Scientist: The target is acireductone dioxygenase, with this sequence: MSHLTVYRDDDPDDIVLRTDDAAVIADALRGIGARFERWDSPVVPPLDATPDAVLNTYRPYLDELMGETGAGSADVVRINAATPNLTALRDKFLSEHTHSEDEVRFFVHGSGNFVLHVDGRVYDVCCTAGDLISVPRGTPHWFDAGLSPDVVALRVFTDTTGWIADYTGDDIARRFPVS

The starting minibinder is: SLTVKEKKEELLKEFEEAKKFIEKENDRKALKELYKILFRDFYNLVVEGKGDREKVNQLLLAYTVNSDLEDLEDFKDFLIEQVEAFEEVIKKIN

The two are predicted to dock like this:
């Protein structure tokens, strides 16, 4: 089940907020310019579905979302035990970074934590299948796919140049809990 | 307007020019900016031509791992390999 844990950025033992209530999660993230929703999708594509089949499953939702945000691209991210260089990828995802464009992710299968570093706080959002999260451009964050990643997610950006991360060089992510 | 086949031919020319640029360029920032443009153009053709999106994702993840290679010549070699992989993917588009 999706949940949020909020810490002070200088003390991983100082939990300011912990909740699994979607409305509370959405309100907290809205306060920092981010978006969180739980989508009620009646059909979930098979794990072995092609990227186009996955995109077609969610096309009405994607069309509405892209119209609302002005986003110009959507695609599927698949990360699992078959992914090459998984250890190195995990290290890169766990490094604090920003994107040059707003980022929207929707979880089709599995789970992962989007961790946002804003205004002296760390917002650890555990996302599960059916969850949508939006991260504003320039927001320092990292992603924790866990030790045994098994995630399928949609990514939505204004354009694909925003898919390439810019790393802050701050090692803050190493000081907070990992899965 | 241009057909997918015509866009493919134009992009292959862009990739050949890009490989020449990469061989001569020594500014990492310029190389990273070029990659963003090449990847965008590559991705857009794959989408329009209904090409192999899973390969697109694999190539992006490989760039994620290798974008901070310390040795500049190793980084340039990696970028050329990426462009060659882009070429292989789009050549399969009908």
């Amino acid at each position: 089940m999706s949940h949020l844990t909020v810490y002070r950025d200088d003390d991983p033992d100082d939990i300011v907020l912990r909740t699994d209530d979607a409305a509370v999660i959405a309100d907290a993230l809205r306060g920092i310019g981010a978006r969180f929703e739980r989508w009620d999708s009646p059909v979930v594509p098979p794990l072995d579905a092609t990227p186009d089949a996955v995109l077609n499953t969610y096309r009405p939702y994607l069309d509405e979302l892209m119209g609302e945000t002005g986003a110009g691209s959507a695609d599927v991210v698949r990360i699992n035990a078959a992914t090459p260089n998984l250890t190195a990828l995990r290290d890169k995802f766990l490094s604090e970074h920003t994107h040059s464009e707003d980022e929207v992710r929707f979880f089709v299968h599995g789970s992962g934590n989007f961790v946002l570093h804003v205004d002296g706080r760390v917002y650890d959002v555990c996302c599960t299948a059916g969850d949508l999260i939006s991260v504003p451009r320039g927001t320092p964050h990292w992603f924790d796919a866990g030790l045994s990643p098994d995630v399928v997610a949609l990514r939505v950006f204004t354009d694909t140049t925003g898919w390439i991360a810019d790393y802050t060089g701050d090692d803050i992510a190493r000081r907070f809990p990992v899965s | 307007s241009l057909t997918v086949k015509e866009k493919k031919e134009e992009l292959l020319k862009e990739f050949e020019e890009a490989k020449k640029f990469i061989e001569k360029e020594n500014d990492r920032k310029a190389l990273k900016e070029l990659y963003k443009i090449l990847f965008r153009d590559f991705y857009n053709l794959v989408v329009e031509g209904k090409g192999d999106r899973e390969k697109v994702n694999q190539l992006l993840l490989a760039y994620t791992v290798n974008s901070d290679l310390e040795d500049l010549e190793d980084f340039k070699d990696f970028l050329i390999e990426q462009v060659e992989a882009f070429e292989e993917v789009i050549k399969k588009i009908n």

All structures and binding outcomes here come from computation, not experiment.

What happens to predicted binding when the binder carries Tyr43Lys + Tyr63Met?

Colleague: It probably deteriorates. Binder Tyr43, in helix 2, hydrogen-bonds to the target's Asp75 and Ala74 backbone and lies against Thr160 and Trp163. Lysine forms a salt bridge with Asp75 but loses Ala74 and Thr160. In helix 3, Met63 only grazes target Ile164, where tyrosine makes firm contact. Losing either ring could be the cost.

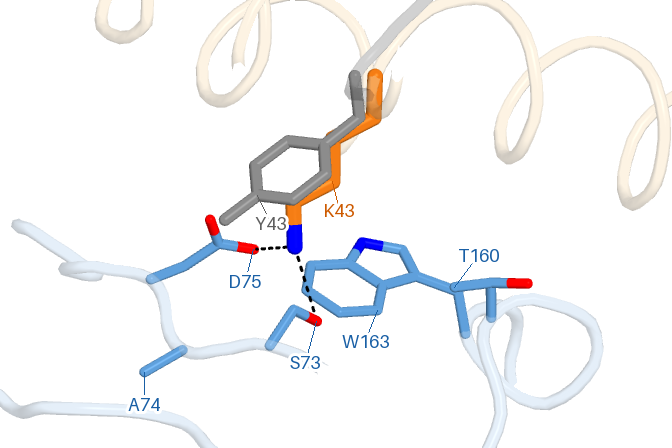
Tyr43Lys, with the old side chain gray, the new one orange, and target residues including Ala74, Asp75 and Trp163 blue. Here and below, any dashes link polar atoms that lie close in one sampled model; the description keeps to bonds found in a majority of the models.

Scientist: Is modelled binding stronger or weaker with Thr64Ile + Val65Leu?

Colleague: Weaker, by prediction. These helix 3 positions meet target Ala88, Leu89 and Lys92. The larger side chains keep those contacts and add Phe93 and Asn85, so touching more of the target need not mean fitting it better.

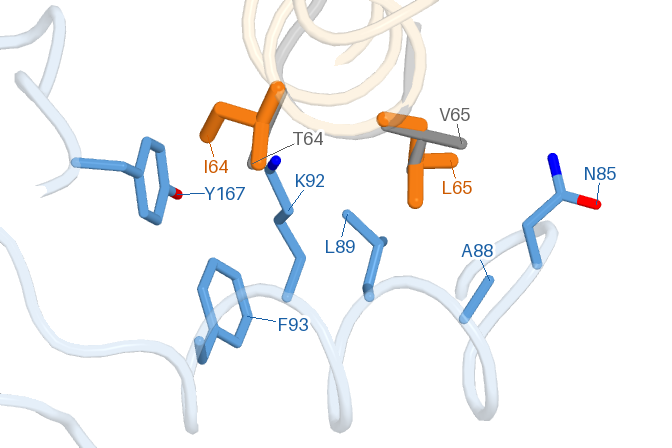
Thr64Ile + Val65Leu beside target Asn85, Ala88, Leu89, Lys92 and Phe93.

Scientist: Is Thr64Ile + Val65Met expected to bind less well than the starting design?

Colleague: Yes, it is predicted to bind far less well. The binder cannot be placed reliably, so its new contacts are unknown. The patch around target Leu89 may prefer small side chains, though both designs containing Ile64 also change position 65, leaving the blame unresolved.

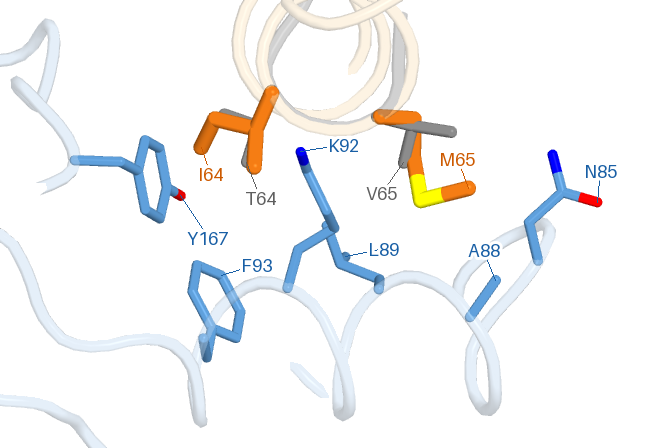
Thr64Ile + Val65Met with target Ala88, Leu89, Lys92 and Phe93.

Scientist: What does Leu60Arg do to computed binding?

Colleague: It probably weakens it. Binder Leu60, in helix 3, rests against target Trp163. Arginine keeps that contact and reaches Ile164, but brings a positive charge close to target Arg155. Repulsion plausibly outweighs the added contact.

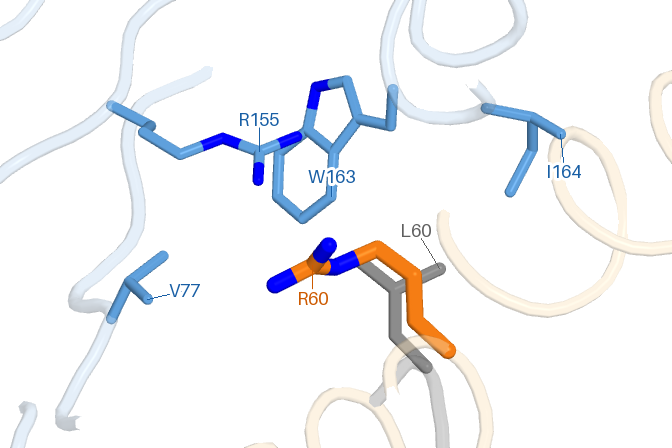
Leu60Arg near target Arg155, Trp163 and Ile164.

Scientist: Is predicted binding stronger or weaker with Arg53Tyr?

Colleague: Weaker, in the model. Binder Arg53, in helix 3, forms salt bridges with target Asp52 and Asp75 and touches Pro51 and Leu55. Tyrosine finds no lasting contact, which suggests that this acidic patch wants a long, positively charged side chain.

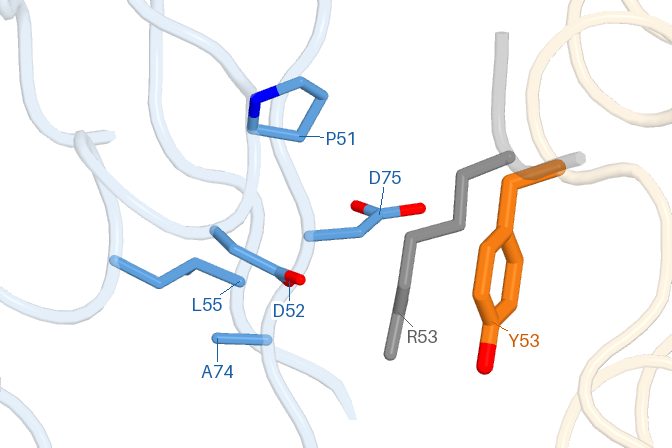
Arg53Tyr with target Pro51, Asp52, Leu55 and Asp75.

Scientist: Is the Glu73Gln design predicted to bind less well than the starting one?

Colleague: No, it is expected to bind about as well. This helix 4 position has no steady contact with the target as either residue, so its charge seems to matter little. The substitution is not kept.

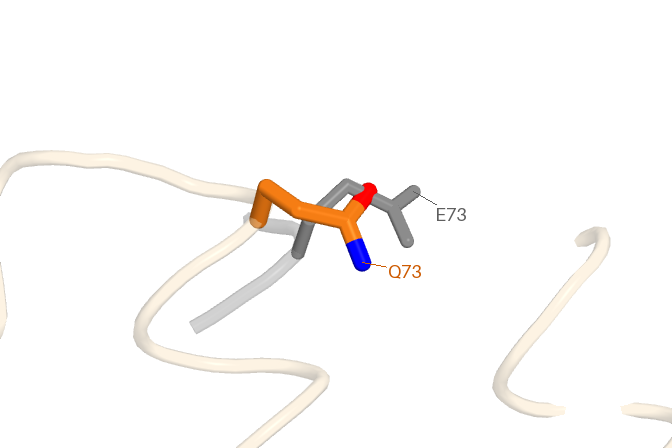
Glu73Gln, with no target residue close enough to draw.

Scientist: What happens with Arg40Tyr + Leu60Glu?

Colleague: Binding is predicted to deteriorate. In helix 2, Tyr40 keeps arginine's contact with target Thr161 and adds Thr160. Binder Glu60 stays against target Trp163 and gains a salt bridge with Arg155. Those gains do not explain the decline. Partly burying a charge may be costly, but either substitution could be responsible.

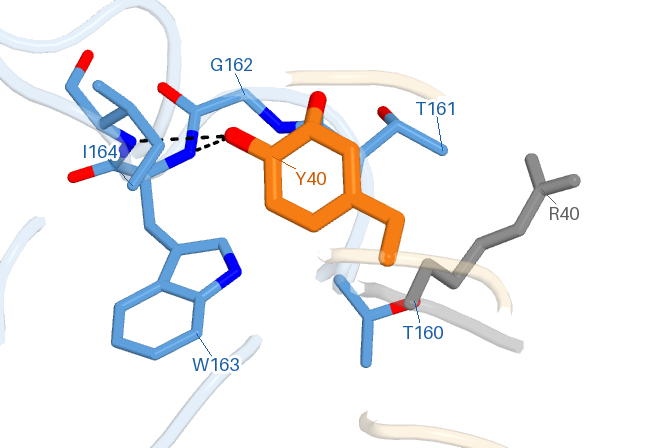
Arg40Tyr beside target Thr160, Thr161 and Trp163.

Scientist: Which word fits the modelled binding of Leu60Val + Val65Thr, stronger or weaker?

Colleague: Weaker, and the predicted drop is large. Binder position 60 still meets target Trp163, and position 65 still meets Ala88 and Leu89, so the contacts offer no clear cause. A shorter valine might cover the tryptophan less fully, or threonine's hydroxyl might suit a nonpolar patch poorly.

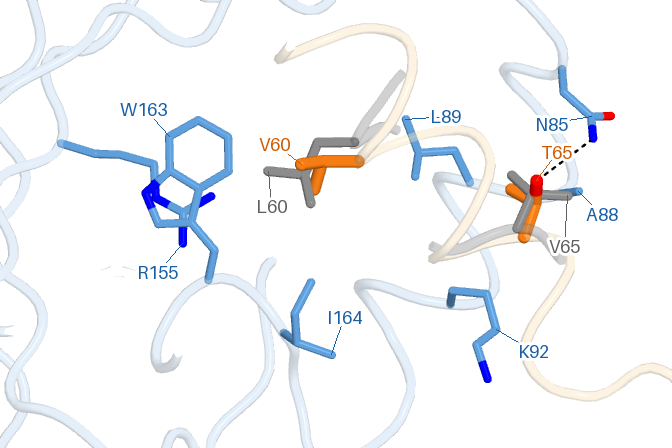
Leu60Val + Val65Thr with target Ala88, Leu89 and Trp163.

Scientist: Would Asp68Glu be expected to bind less well than the starting design?

Colleague: No, about as well, by prediction. Binder Asp68, in a loop, forms a salt bridge with target Lys92, whereas the longer glutamate only brushes Lys92 and Tyr167. That bridge appears to contribute little. The starting sequence remains the best design so far.

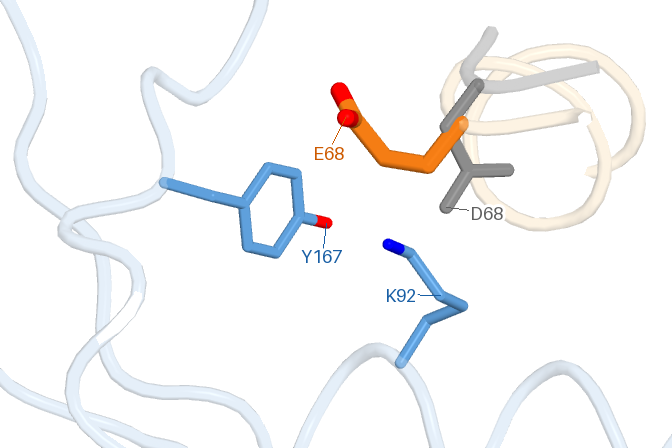
Asp68Glu near target Lys92 and Tyr167.

Scientist: How does predicted binding respond to Glu54Asn?

Colleague: It probably improves. This helix 3 position touches target Pro51 before and after. Elsewhere, binder Tyr43 trades its hydrogen bond to target Ala74 for contact with Phe157, and binder Tyr63 leaves target Ile164. These shifts give no obvious explanation, though removing a negative charge in the neighborhood of target Asp52 may help. Glu54Asn is carried forward in the new best design so far.

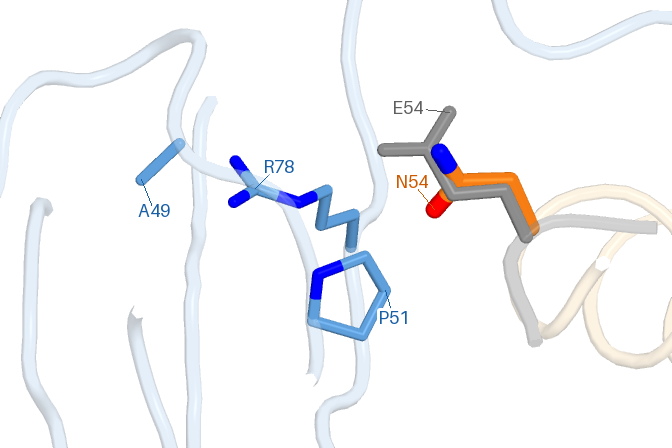
Glu54Asn with target Ala49, Pro51 and Arg78.

Scientist: Does adding Ser67Met make computed binding stronger or weaker?

Colleague: Much weaker, by prediction. Binder Ser67, at the end of helix 3, hardly reaches target Lys92. Methionine lies against target Tyr167, while helix 2 contacts shift, including losses at target Phe157, Asp159 and Thr160. Other contacts return, so the cause is uncertain, but the added bulk may change how the binder sits.

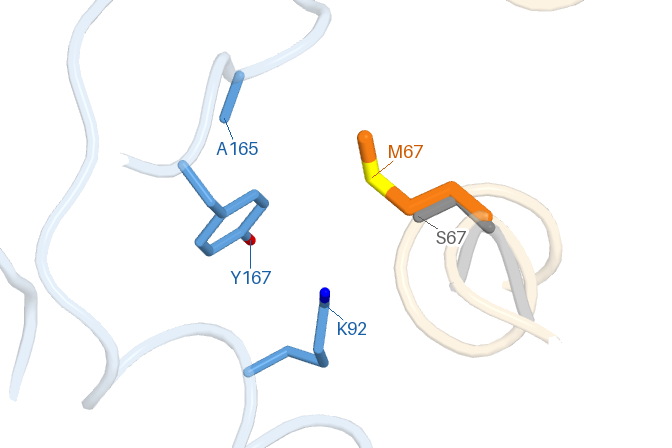
Ser67Met near target Lys92, Ala165 and Tyr167.

Scientist: Is Asn57Gln expected to bind less well than the best design so far?

Colleague: Yes, that is the prediction. In that design, Asn57 of binder helix 3 hydrogen-bonds to the backbone of target Arg78. Glutamine loses the bond and merely skims Asp75, Val76, Val77 and Trp163. Its extra methylene probably carries the amide out of position.

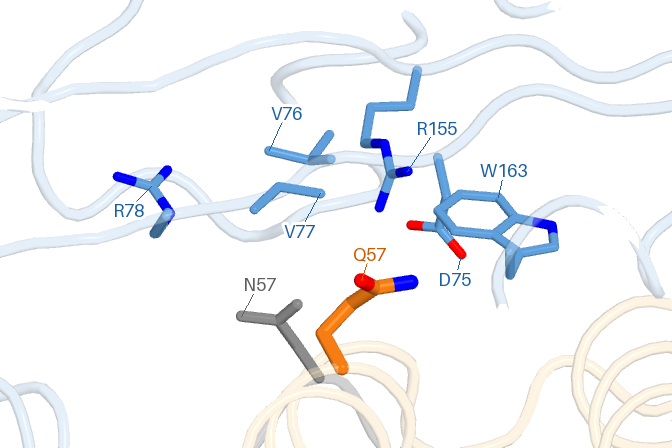
Asn57Gln among target Asp75, Val76, Val77, Arg78 and Trp163.

Scientist: What happens when the binder carries Lys91Glu?

Colleague: Binding is expected to deteriorate. Neither residue at this helix 4 position makes steady contact with the target, and contacts elsewhere show both gains and losses. The charge reversal may act indirectly, but the interface offers no direct explanation.

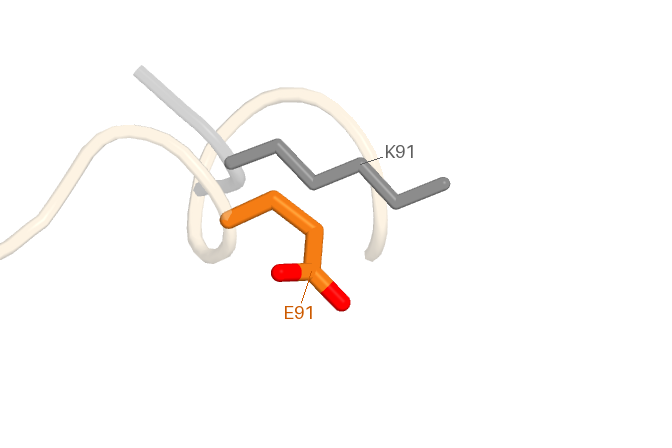
Lys91Glu, with no target residue near enough to show.

Scientist: Is predicted binding stronger or weaker with Phe39Leu + Leu60Tyr?

Colleague: Stronger, in the model. Binder Tyr60 keeps leucine's contact with target Trp163, hydrogen-bonds to its backbone and also reaches Ile164. In helix 2, Leu39 retains target Thr160 but gives up Trp163. Binder Arg40 and Asn57 gain hydrogen bonds to target Thr160 and Arg155, respectively, and binder Tyr63 returns to Ile164. Tyrosine may suit this spot by offering both a ring and an uncharged polar tip, though the credit belongs to the pair. Both substitutions are carried forward.

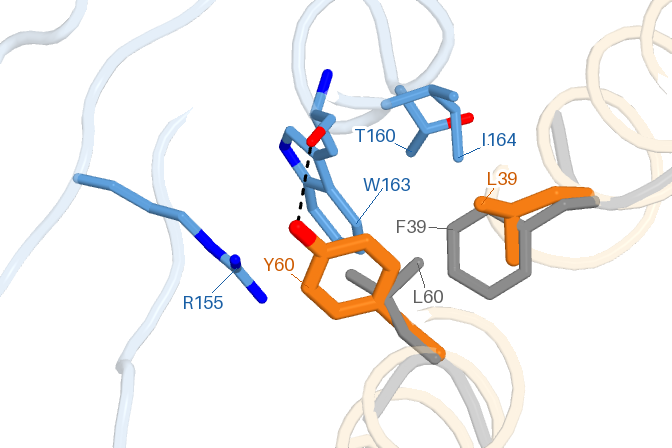
Phe39Leu + Leu60Tyr with target Arg155, Thr160, Trp163 and Ile164.

Scientist: Would Leu39His + Arg53Pro be expected to bind less well than that design?

Colleague: Yes, far less well, by prediction. Binder position 39 switches from target Thr160 to Trp163, and Pro53 loses arginine's hold on target Pro51, Asp52 and Asp75. Losing those salt bridges echoes Arg53Tyr, and proline can also disrupt a helix, but the histidine may share the blame.

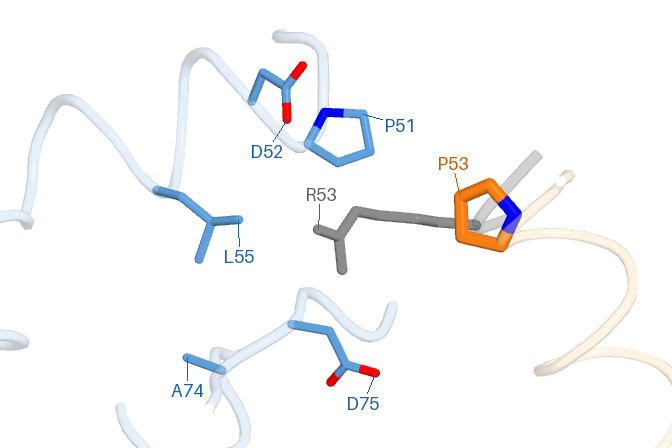
Arg53Pro near target Pro51, Asp52 and Asp75.

Scientist: What becomes of predicted binding with Leu39Phe + Tyr60Phe?

Colleague: It probably deteriorates sharply. Binder Phe39 regains target Trp163. Binder Phe60 still meets Trp163 and Ile164, but has no hydroxyl to bond with the Trp163 backbone. The backbone hydrogen bond between binder Arg40 and target Thr160 also disappears. This suggests that a ring alone is not enough at position 60, although position 39 changes too.

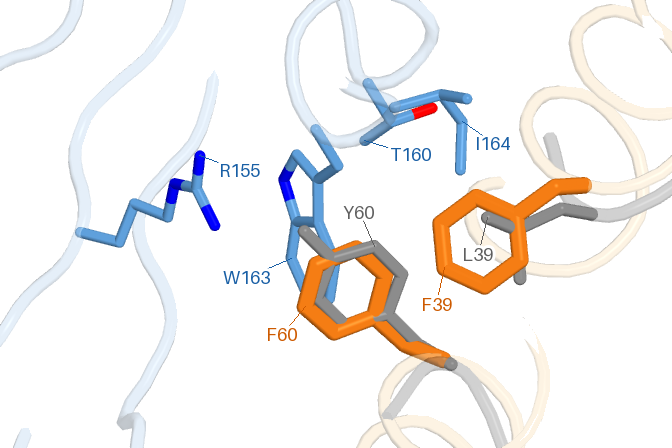
Leu39Phe + Tyr60Phe beside target Thr160, Trp163 and Ile164.

Scientist: Which design is best overall?

Colleague: The one carrying Phe39Leu + Glu54Asn + Leu60Tyr, which has a confidently modelled interface and is predicted to bind far better than the start. Its sequence is: SLTVKEKKEELLKEFEEAKKFIEKENDRKALKELYKILLRDFYNLVVEGKGDRNKVNQLYLAYTVNSDLEDLEDFKDFLIEQVEAFEEVIKKIN

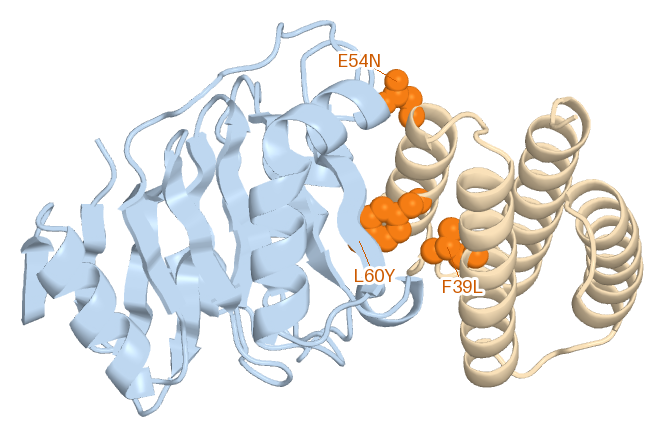
The whole final complex, with the target pale blue, the binder pale orange and the side chains that differ from the start as orange spheres.

Scientist: So what does this target want from a binder?

Colleague: The predictions favor covering target Trp163 and Ile164 with side chains from helices 2 and 3. That means tyrosines at binder positions 43 and 60, each combining a ring with a hydrogen bond, alongside Leu39, with Tyr35 and Tyr63 against Ile164. They also favor arginine at binder position 53 for target Asp52 and Asp75, and the short, neutral asparagine at 54 and 57. Facing the target's Ala88, Leu89 and Lys92, they prefer the binder's compact Thr64, Val65 and Ser67.

Conservative changes at binder positions 68 and 73 look tolerable. The predictions argue against a charge of either sign at 60, losing Arg53, lengthening Asn57, reversing the charge at 91, and adding bulk at 64, 65 or 67. The advice for positions 39, 43, 63, 64 and 65, and most of that for 60, is less certain because it rests on paired substitutions.